Target, a MoaD/ThiS family protein from Chloroflexota: MRVELRLHGGLRELLPAAARGRGELELVPGAAVADLLAQLGVQRKVVVACNDAEVPATHALQDGDKIAIFSAVSGGQI

Starting design, a 68-residue minibinder: PSAARRRRAFREALNIGVVALRYMRREGLSEEQQYRELVVILGDENEPEYAEVLEEVWREAMRIVRAQ

A model of the two together, with the target as the first chain:
């Protein structure tokens, strides 16, 4: 199963610089967002959009899904 | 050609901006904080097209989320 990936901000460092935060990722059939994040090595709180809609980490992925990932809270202060 | 590229960048950045603003509003961030975080999310020297549309994206995304 393959998904299209876009990483924003500092998360782009998880991919080679030549990828410019974009790529494809191969996942086991039945993988969820949590599995995607683990495979990428995401170590901080992030927001995941699947086909332009926010999804929880338990969301099941499908072949050809368009995944955007960003960090929208710098620590939740104030 | 450049108009088409700008239109695509606007649509892409707007979709991300709406998701981000909905999330940040749910987390209780002020509008000033929301703007600053949006600049971080979309502001990338390797994607200058997003920077060109950022202010327009901000205004439209805020209109959308406020209407909900």
């Amino acid at each position: 199963m393959r998904v299209e990936l876009r990483l924003h901000g500092g998360l782009r460092e998880l991919l080679p610089a030549a990828a410019r935060g974009r790529g494809e990722l191969e996942l086991v059939p039945g993988a969820a967002v949590a599995d995607l994040l683990a495979q990428l090595g995401v170590q901080r709180k992030v927001v995941v959009a699947c086909n332009d809609a926010e999804v929880p980490a338990t969301h099941a992925l499908q072949d050809g899904d368009k995944i955007a990932i960003f960090s929208a809270v710098s620590g939740g202060q104030i | 050609p450049s108009a088409a590229r700008r239109r695509r960048a606007f649509r892409e950045a707007l979709n991300i901006g709406v998701v981000a603003l909905r999330y940040m509003r749910r987390e209780g961030l002020s509008e000033e904080q929301q703007y600053r975080e949006l600049v971080v999310i979309l502001g990338d020297e390797n994607e200058p097209e997003y920077a060109e549309v950022l202010e327009e994206v901000w205004r439209e995304a805020m209109r959308i989320v406020r209407a909900q």

The site centred on the target's strand residues H8, V47, A49 and F70, next to a loop beginning at A72. Around them lay the target's basic R6, R12 and R22 and acidic D52 and E54. The starting binder covered the centre with I16, V19, A20 and Y23 from helix 1 and I41 from helix 2, while its E12, R26, D44 and E47 formed salt bridges. All structures and binding effects described here were computed, and none was measured in an experiment.

## Variant 1: E37Y

Replacing E37 in helix 2 with tyrosine increased predicted affinity over the starting design. The glutamate had rested against the target's A72 and hydrogen-bonded to S74. The tyrosine instead lay against the target's F70, V73 and I78 and hydrogen-bonded to the backbone of S71, so a ring with a polar tip seemed well suited to this hydrophobic patch. The binder's Y23 and L29 also gained contacts with target V73, while its M24 left target A72. This variant became the baseline.

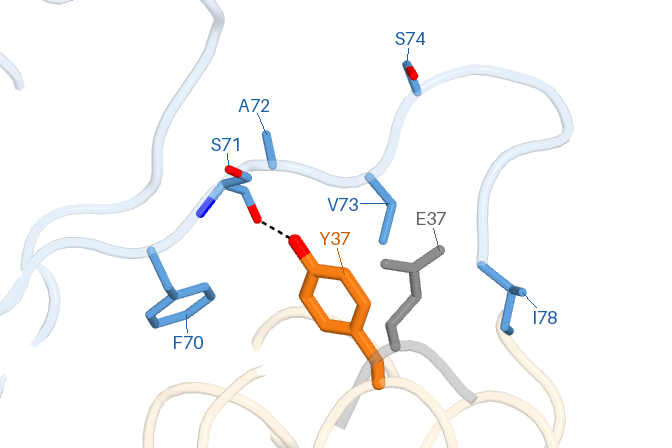
E37Y, with the old side chain in gray, the new one in orange, and target residues F70, S71, A72, V73, S74 and I78 in blue. Only one of the repeated predictions is pictured each time, with dashes for its possible hydrogen bonds; the discussion ignores those that don't recur across predictions.

## Variant 2: A20I, R26L, E47Q

With A20I and R26L in helix 1 and E47Q in a loop, computed binding went down sharply. The binder could no longer be placed reliably on the target. In the baseline, A20 sat against target F70, while R26 and E47 formed salt bridges with target E54 and R22, respectively. Crowding at the centre and the loss of charge pairs were both plausible causes, but their effects could not be separated.

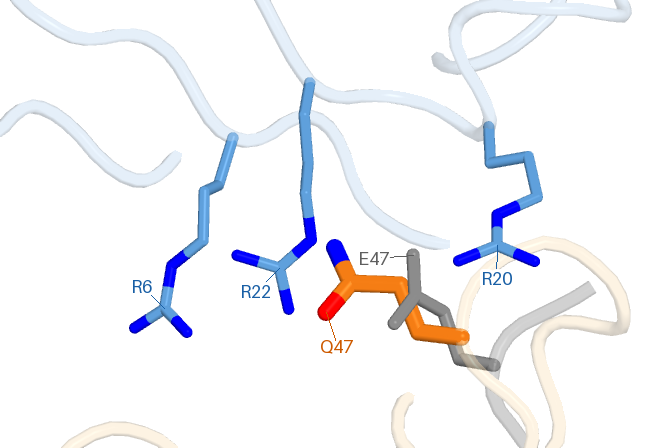
E47Q laid onto the earlier design's pose, with target residues R6, R20 and R22.

## Variant 3: A20P, L29Y, Q33A

The combination of A20P, L29Y and Q33A came out far behind in the prediction, with no dependable binding arrangement. Besides the contact of A20 with target F70, it altered loop residue L29, which had leaned on target V73, and Q33 in helix 2, which had grazed target I78. Proline tends to disrupt a helix, making A20P a reasonable suspect, although it was not tried alone.

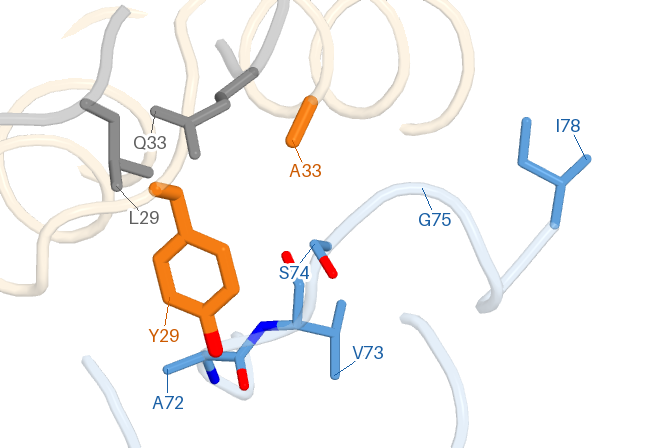
L29Y and Q33A, with target residues A72 to G75 and I78.

## Variant 4: D44N

The loop replacement D44N left predicted affinity about where it was. The aspartate had formed a salt bridge with target R12, whereas the neutral asparagine made no lasting contact. This charge pair apparently contributed little, as often happens where water competes for the charges. The baseline kept D44.

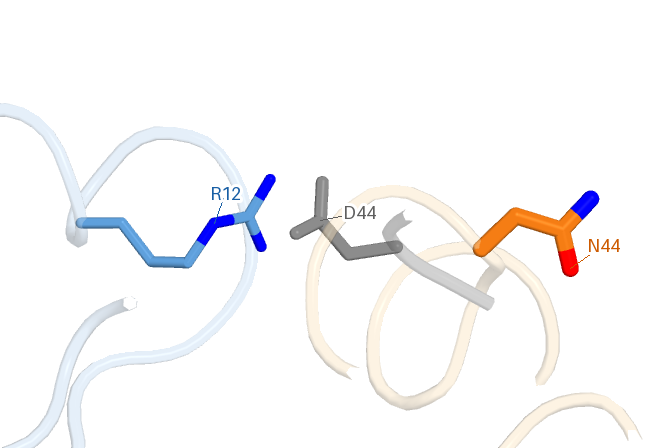
D44N, with target residue R12.

## Variant 5: L29K, Q33T, Y50E

Computed binding held roughly steady when L29K, Q33T and Y50E were made together. K29 only brushed the target's V73 and G76, and T33 was as marginal at target I78 as the glutamine had been. In helix 3, Y50E removed a hydrogen bond to target R22. The binder's M24 gained a contact with target V73, perhaps making up for the leucine. None of these replacements was carried forward.

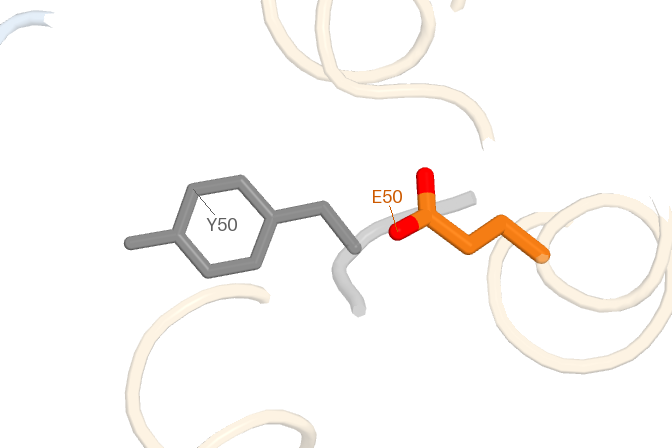
Y50E, with the old binder laid onto the new pose and no target residue near enough to draw.

## Variant 6: Y50F

Y50F finished level with the baseline in the prediction and was not adopted. Without its hydroxyl, the ring lost the hydrogen bond to target R22 and found no other stable partner, which suggested that the bond was dispensable.

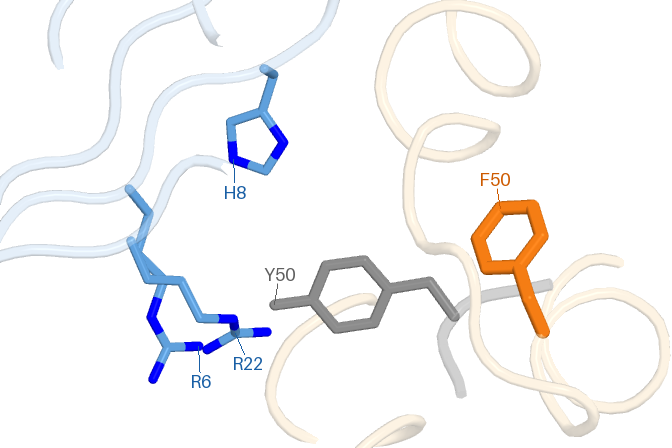
Y50F, with target residues R6, H8 and R22.

## Variant 7: I41Q

I41Q, in helix 2, was predicted to weaken binding. The isoleucine had nestled against the target's H8 and F70. Glutamine preserved the F70 contact and a backbone hydrogen bond to H8, but no longer fitted against that histidine. A branched hydrocarbon probably suited these two rings better than a polar amide did, and I41 stayed.

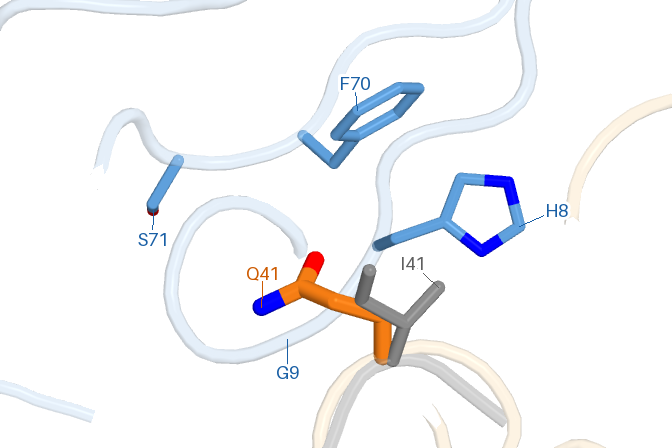
I41Q, with target residues H8, G9, F70 and S71.

## Variant 8: Y50E

On its own, Y50E made no appreciable difference to computed binding. Target R22 lost both its hydrogen bond from position 50 and its salt bridge with the binder's E47, so neither appeared essential. The baseline was unchanged.

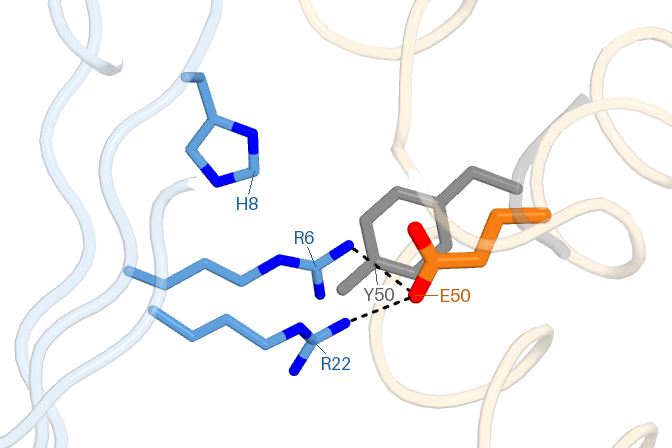
Y50E, with target residues R6, H8 and R22.

## Variant 9: V19Y

Predicted affinity decreased steeply with V19Y in helix 1. The valine had fitted against the target's A49, E54 and F70, and with tyrosine there, no trustworthy complex emerged. The likeliest reading was that the space could not hold a large ring, and V19 was retained.

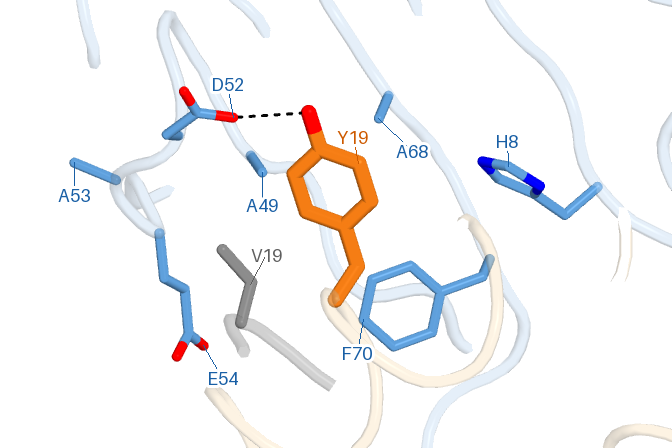
V19Y, with target residues including A49, D52, E54 and F70.

## Variant 10: Y23H, M24A, N46D

The modelled interface improved greatly with Y23H and M24A in helix 1 and N46D in a loop. H23 gave up the tyrosine's contact with target F70 but still met V47, A72 and V73 and kept the hydrogen bond to the V73 backbone. M24 had lacked a consistent partner, and A24 only skimmed target V73.

At position 46, a backbone hydrogen bond to target R20 gave way to salt bridges with target R12 and R20. The binder's L29 also reached target G76 and I78. A new negative charge beside arginines was an attractive explanation, but no replacement was isolated. All three entered the baseline, joining E37Y.

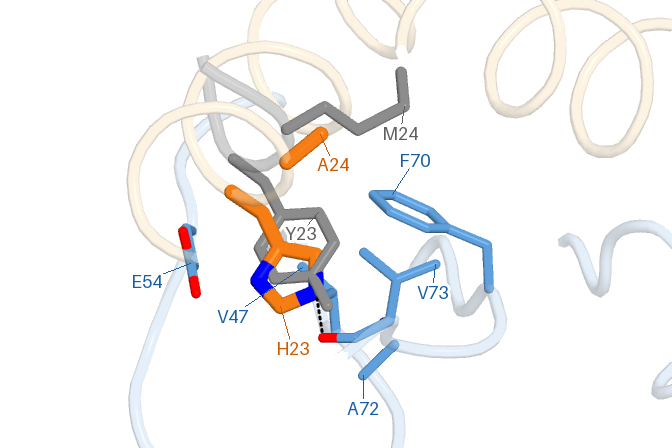
Y23H and M24A, with target residues V47, E54, F70, A72 and V73.

## Variant 11: D44N

Made on the new baseline, D44N again had little effect on predicted affinity. This time the asparagine stayed against target R12, though without the salt bridge, and the binder's I41 lost its backbone hydrogen bond to target H8. The charge at position 44 seemed optional in both backgrounds, and D44 remained.

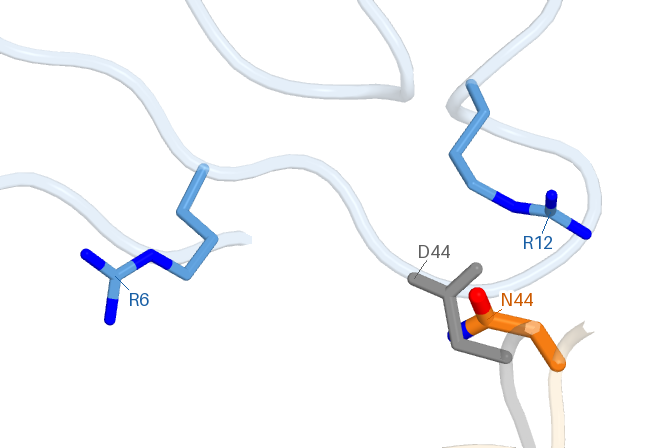
D44N, with target residues R6 and R12.

## Variant 12: Y37E

The reversion Y37E sent computed binding far down. Glutamate touched target V73 but lost the tyrosine's contacts with F70, I78 and the S71 backbone. The binder's H23 also came away from target A72 and V73. The tyrosine, which was kept, thus appeared both to cover its own patch and to help hold the target's loop against helix 1.

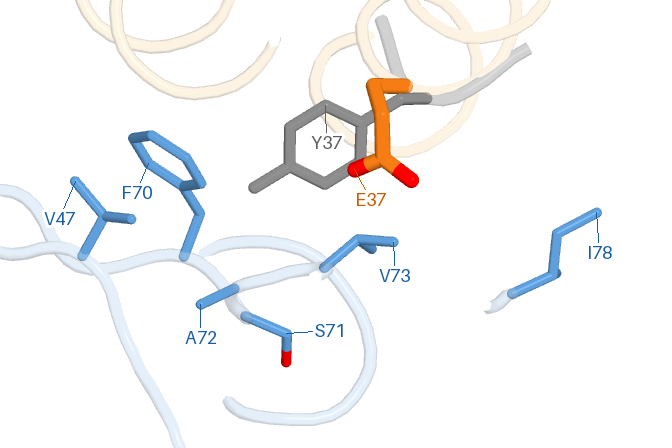
Y37E, with target residues V47, F70 to V73 and I78.

## Variant 13: F10Y

F10Y, in helix 1, came out ahead in the prediction. Neither ring made a persistent contact with the target. Elsewhere, the binder's I16 gained a contact with target H8, while I41 lost its backbone hydrogen bond to the same residue. These changes did not clearly explain the gain. Y10 became part of the baseline.

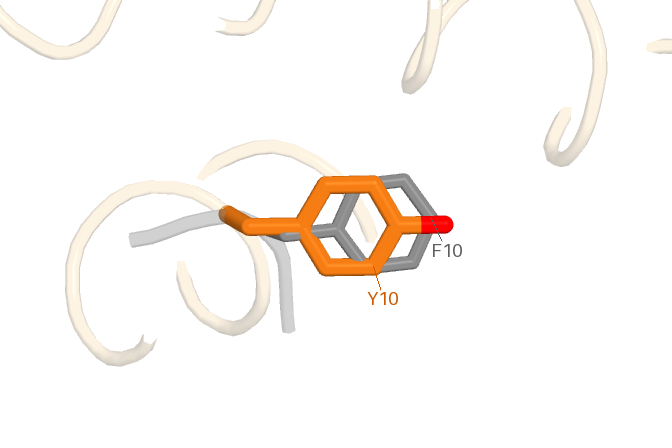
F10Y, with no target residue near enough to draw.

## Variant 14: H23F, Y37E, D46N

Together, H23F, Y37E and D46N made the modelled interface deteriorate severely. The binder shifted, and F23 lay along the target's K45 to V47, S71 and A72, without the hydrogen bond to V73. E37 met target V73 and S74 but left F70 and I78, and N46 stayed beside target R20 without a salt bridge.

New salt bridges joined the binder's E27 and E45 to target K45 and R12, respectively, while its E12, N15 and I16 each lost a contact. Y37E had already been very costly alone, so the other two replacements could not be judged. The variant was dropped.

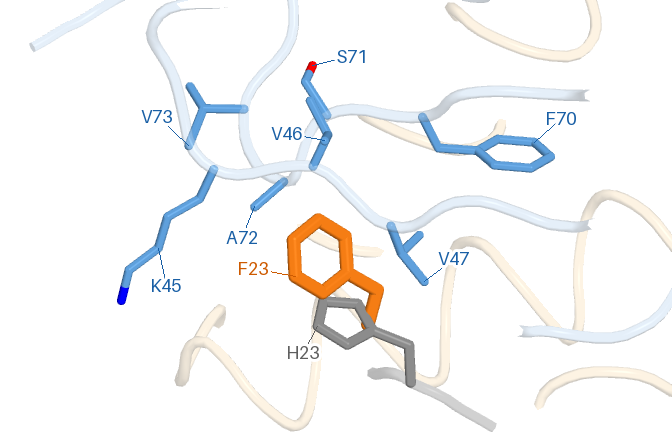
H23F, with target residues K45 to V47 and F70 to V73.

## Variant 15: E27W

A large decrease in predicted affinity followed E27W in helix 1. The glutamate had lain against the target's V73 and S74, whereas tryptophan met V73 and G75, and the binder's I16 lost touch with target H8. A bulky ring may have disturbed the seating of the helix, but these modest changes did not account for the size of the loss. E27 was kept.

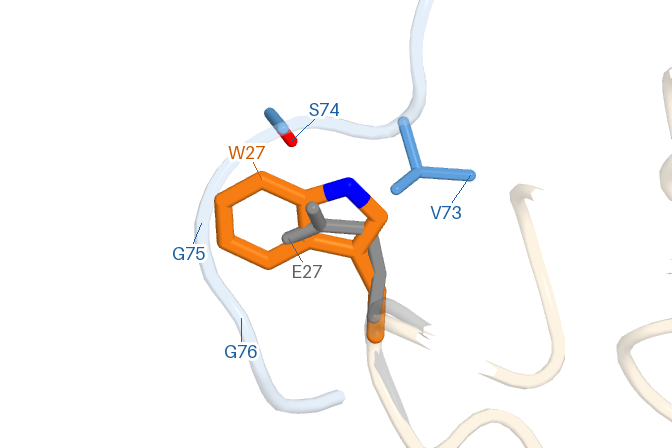
E27W, with target residues V73, S74, G75 and G76.

## Variant 16: G43I

The loop replacement G43I was predicted to leave binding much the same and was not taken up. Glycine had made only glancing contact with target R12, and isoleucine had no regular partner, so the added bulk presumably stayed outside the interface.

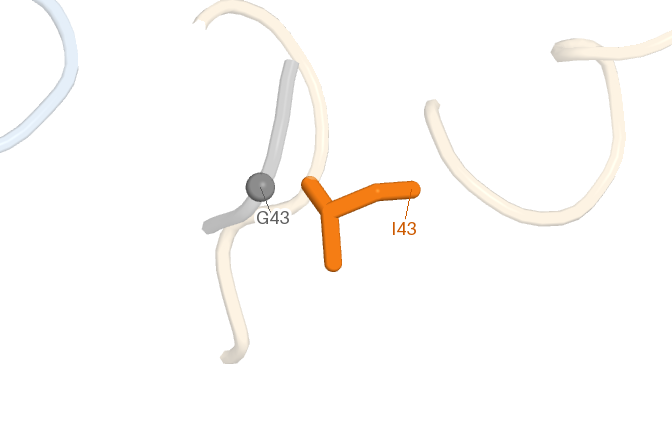
G43I, with no target residue within drawing range.

## Variant 17: V19W

V19W fell far behind the baseline in the prediction. Where valine had sat against the target's A49, E54 and F70, tryptophan left the binder without a credible placement. As with tyrosine, the side chain was probably too large for the space.

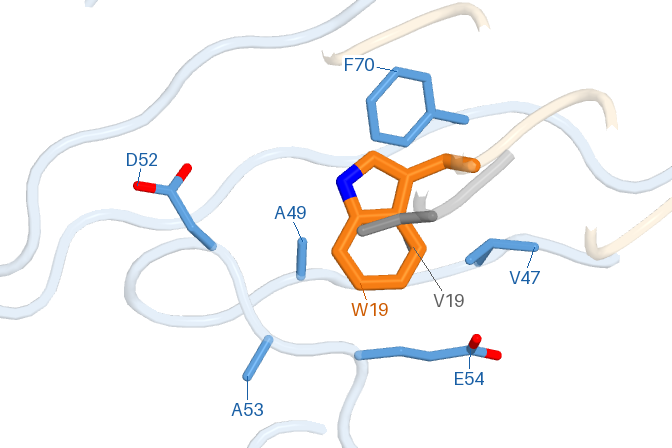
V19W, with target residues V47, A49, D52, A53, E54 and F70.

## Final design

The best design was variant 13, which carried F10Y, Y23H, M24A, E37Y and N46D. Its interface was modelled with confidence, and its predicted affinity was far above that of the starting design.

Final sequence: PSAARRRRAYREALNIGVVALRHARREGLSEEQQYRYLVVILGDEDEPEYAEVLEEVWREAMRIVRAQ

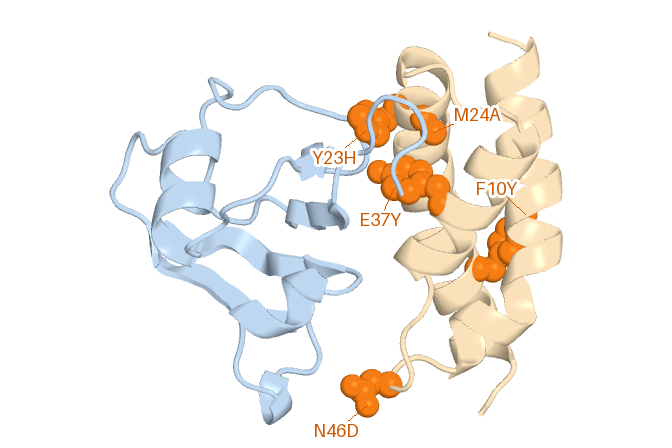
The whole final complex, with the target in pale blue, the binder in pale orange and the side chains that differ from the start as orange spheres.

## What the predictions favored

The predictions favored a close hydrophobic fit around target F70, supplied by the binder's I16, V19, A20, Y37 and I41. The clearest preference was for tyrosine over glutamate at position 37, where the ring covered target F70, V73 and I78 and a hydrogen bond reached the S71 backbone. Position 19 did best with compact valine, and position 41 with nonpolar isoleucine. Small alanine looked safest at position 20, although its alternatives were tried only in combinations.

Around this core, the favored design held the target's V73 loop with H23, E27 and L29, and faced the target's arginines with acidic residues. H23, A24 and D46 were supported only as a set, and Y10 helped without a direct contact. Positions 43, 44 and 50 tolerated the replacements tried, so not every peripheral salt bridge or hydrogen bond mattered.

The predictions argued against large aromatic residues at position 19, tryptophan at 27, glutamate at 37 and glutamine at 41, and less certainly against extra bulk or proline at 20.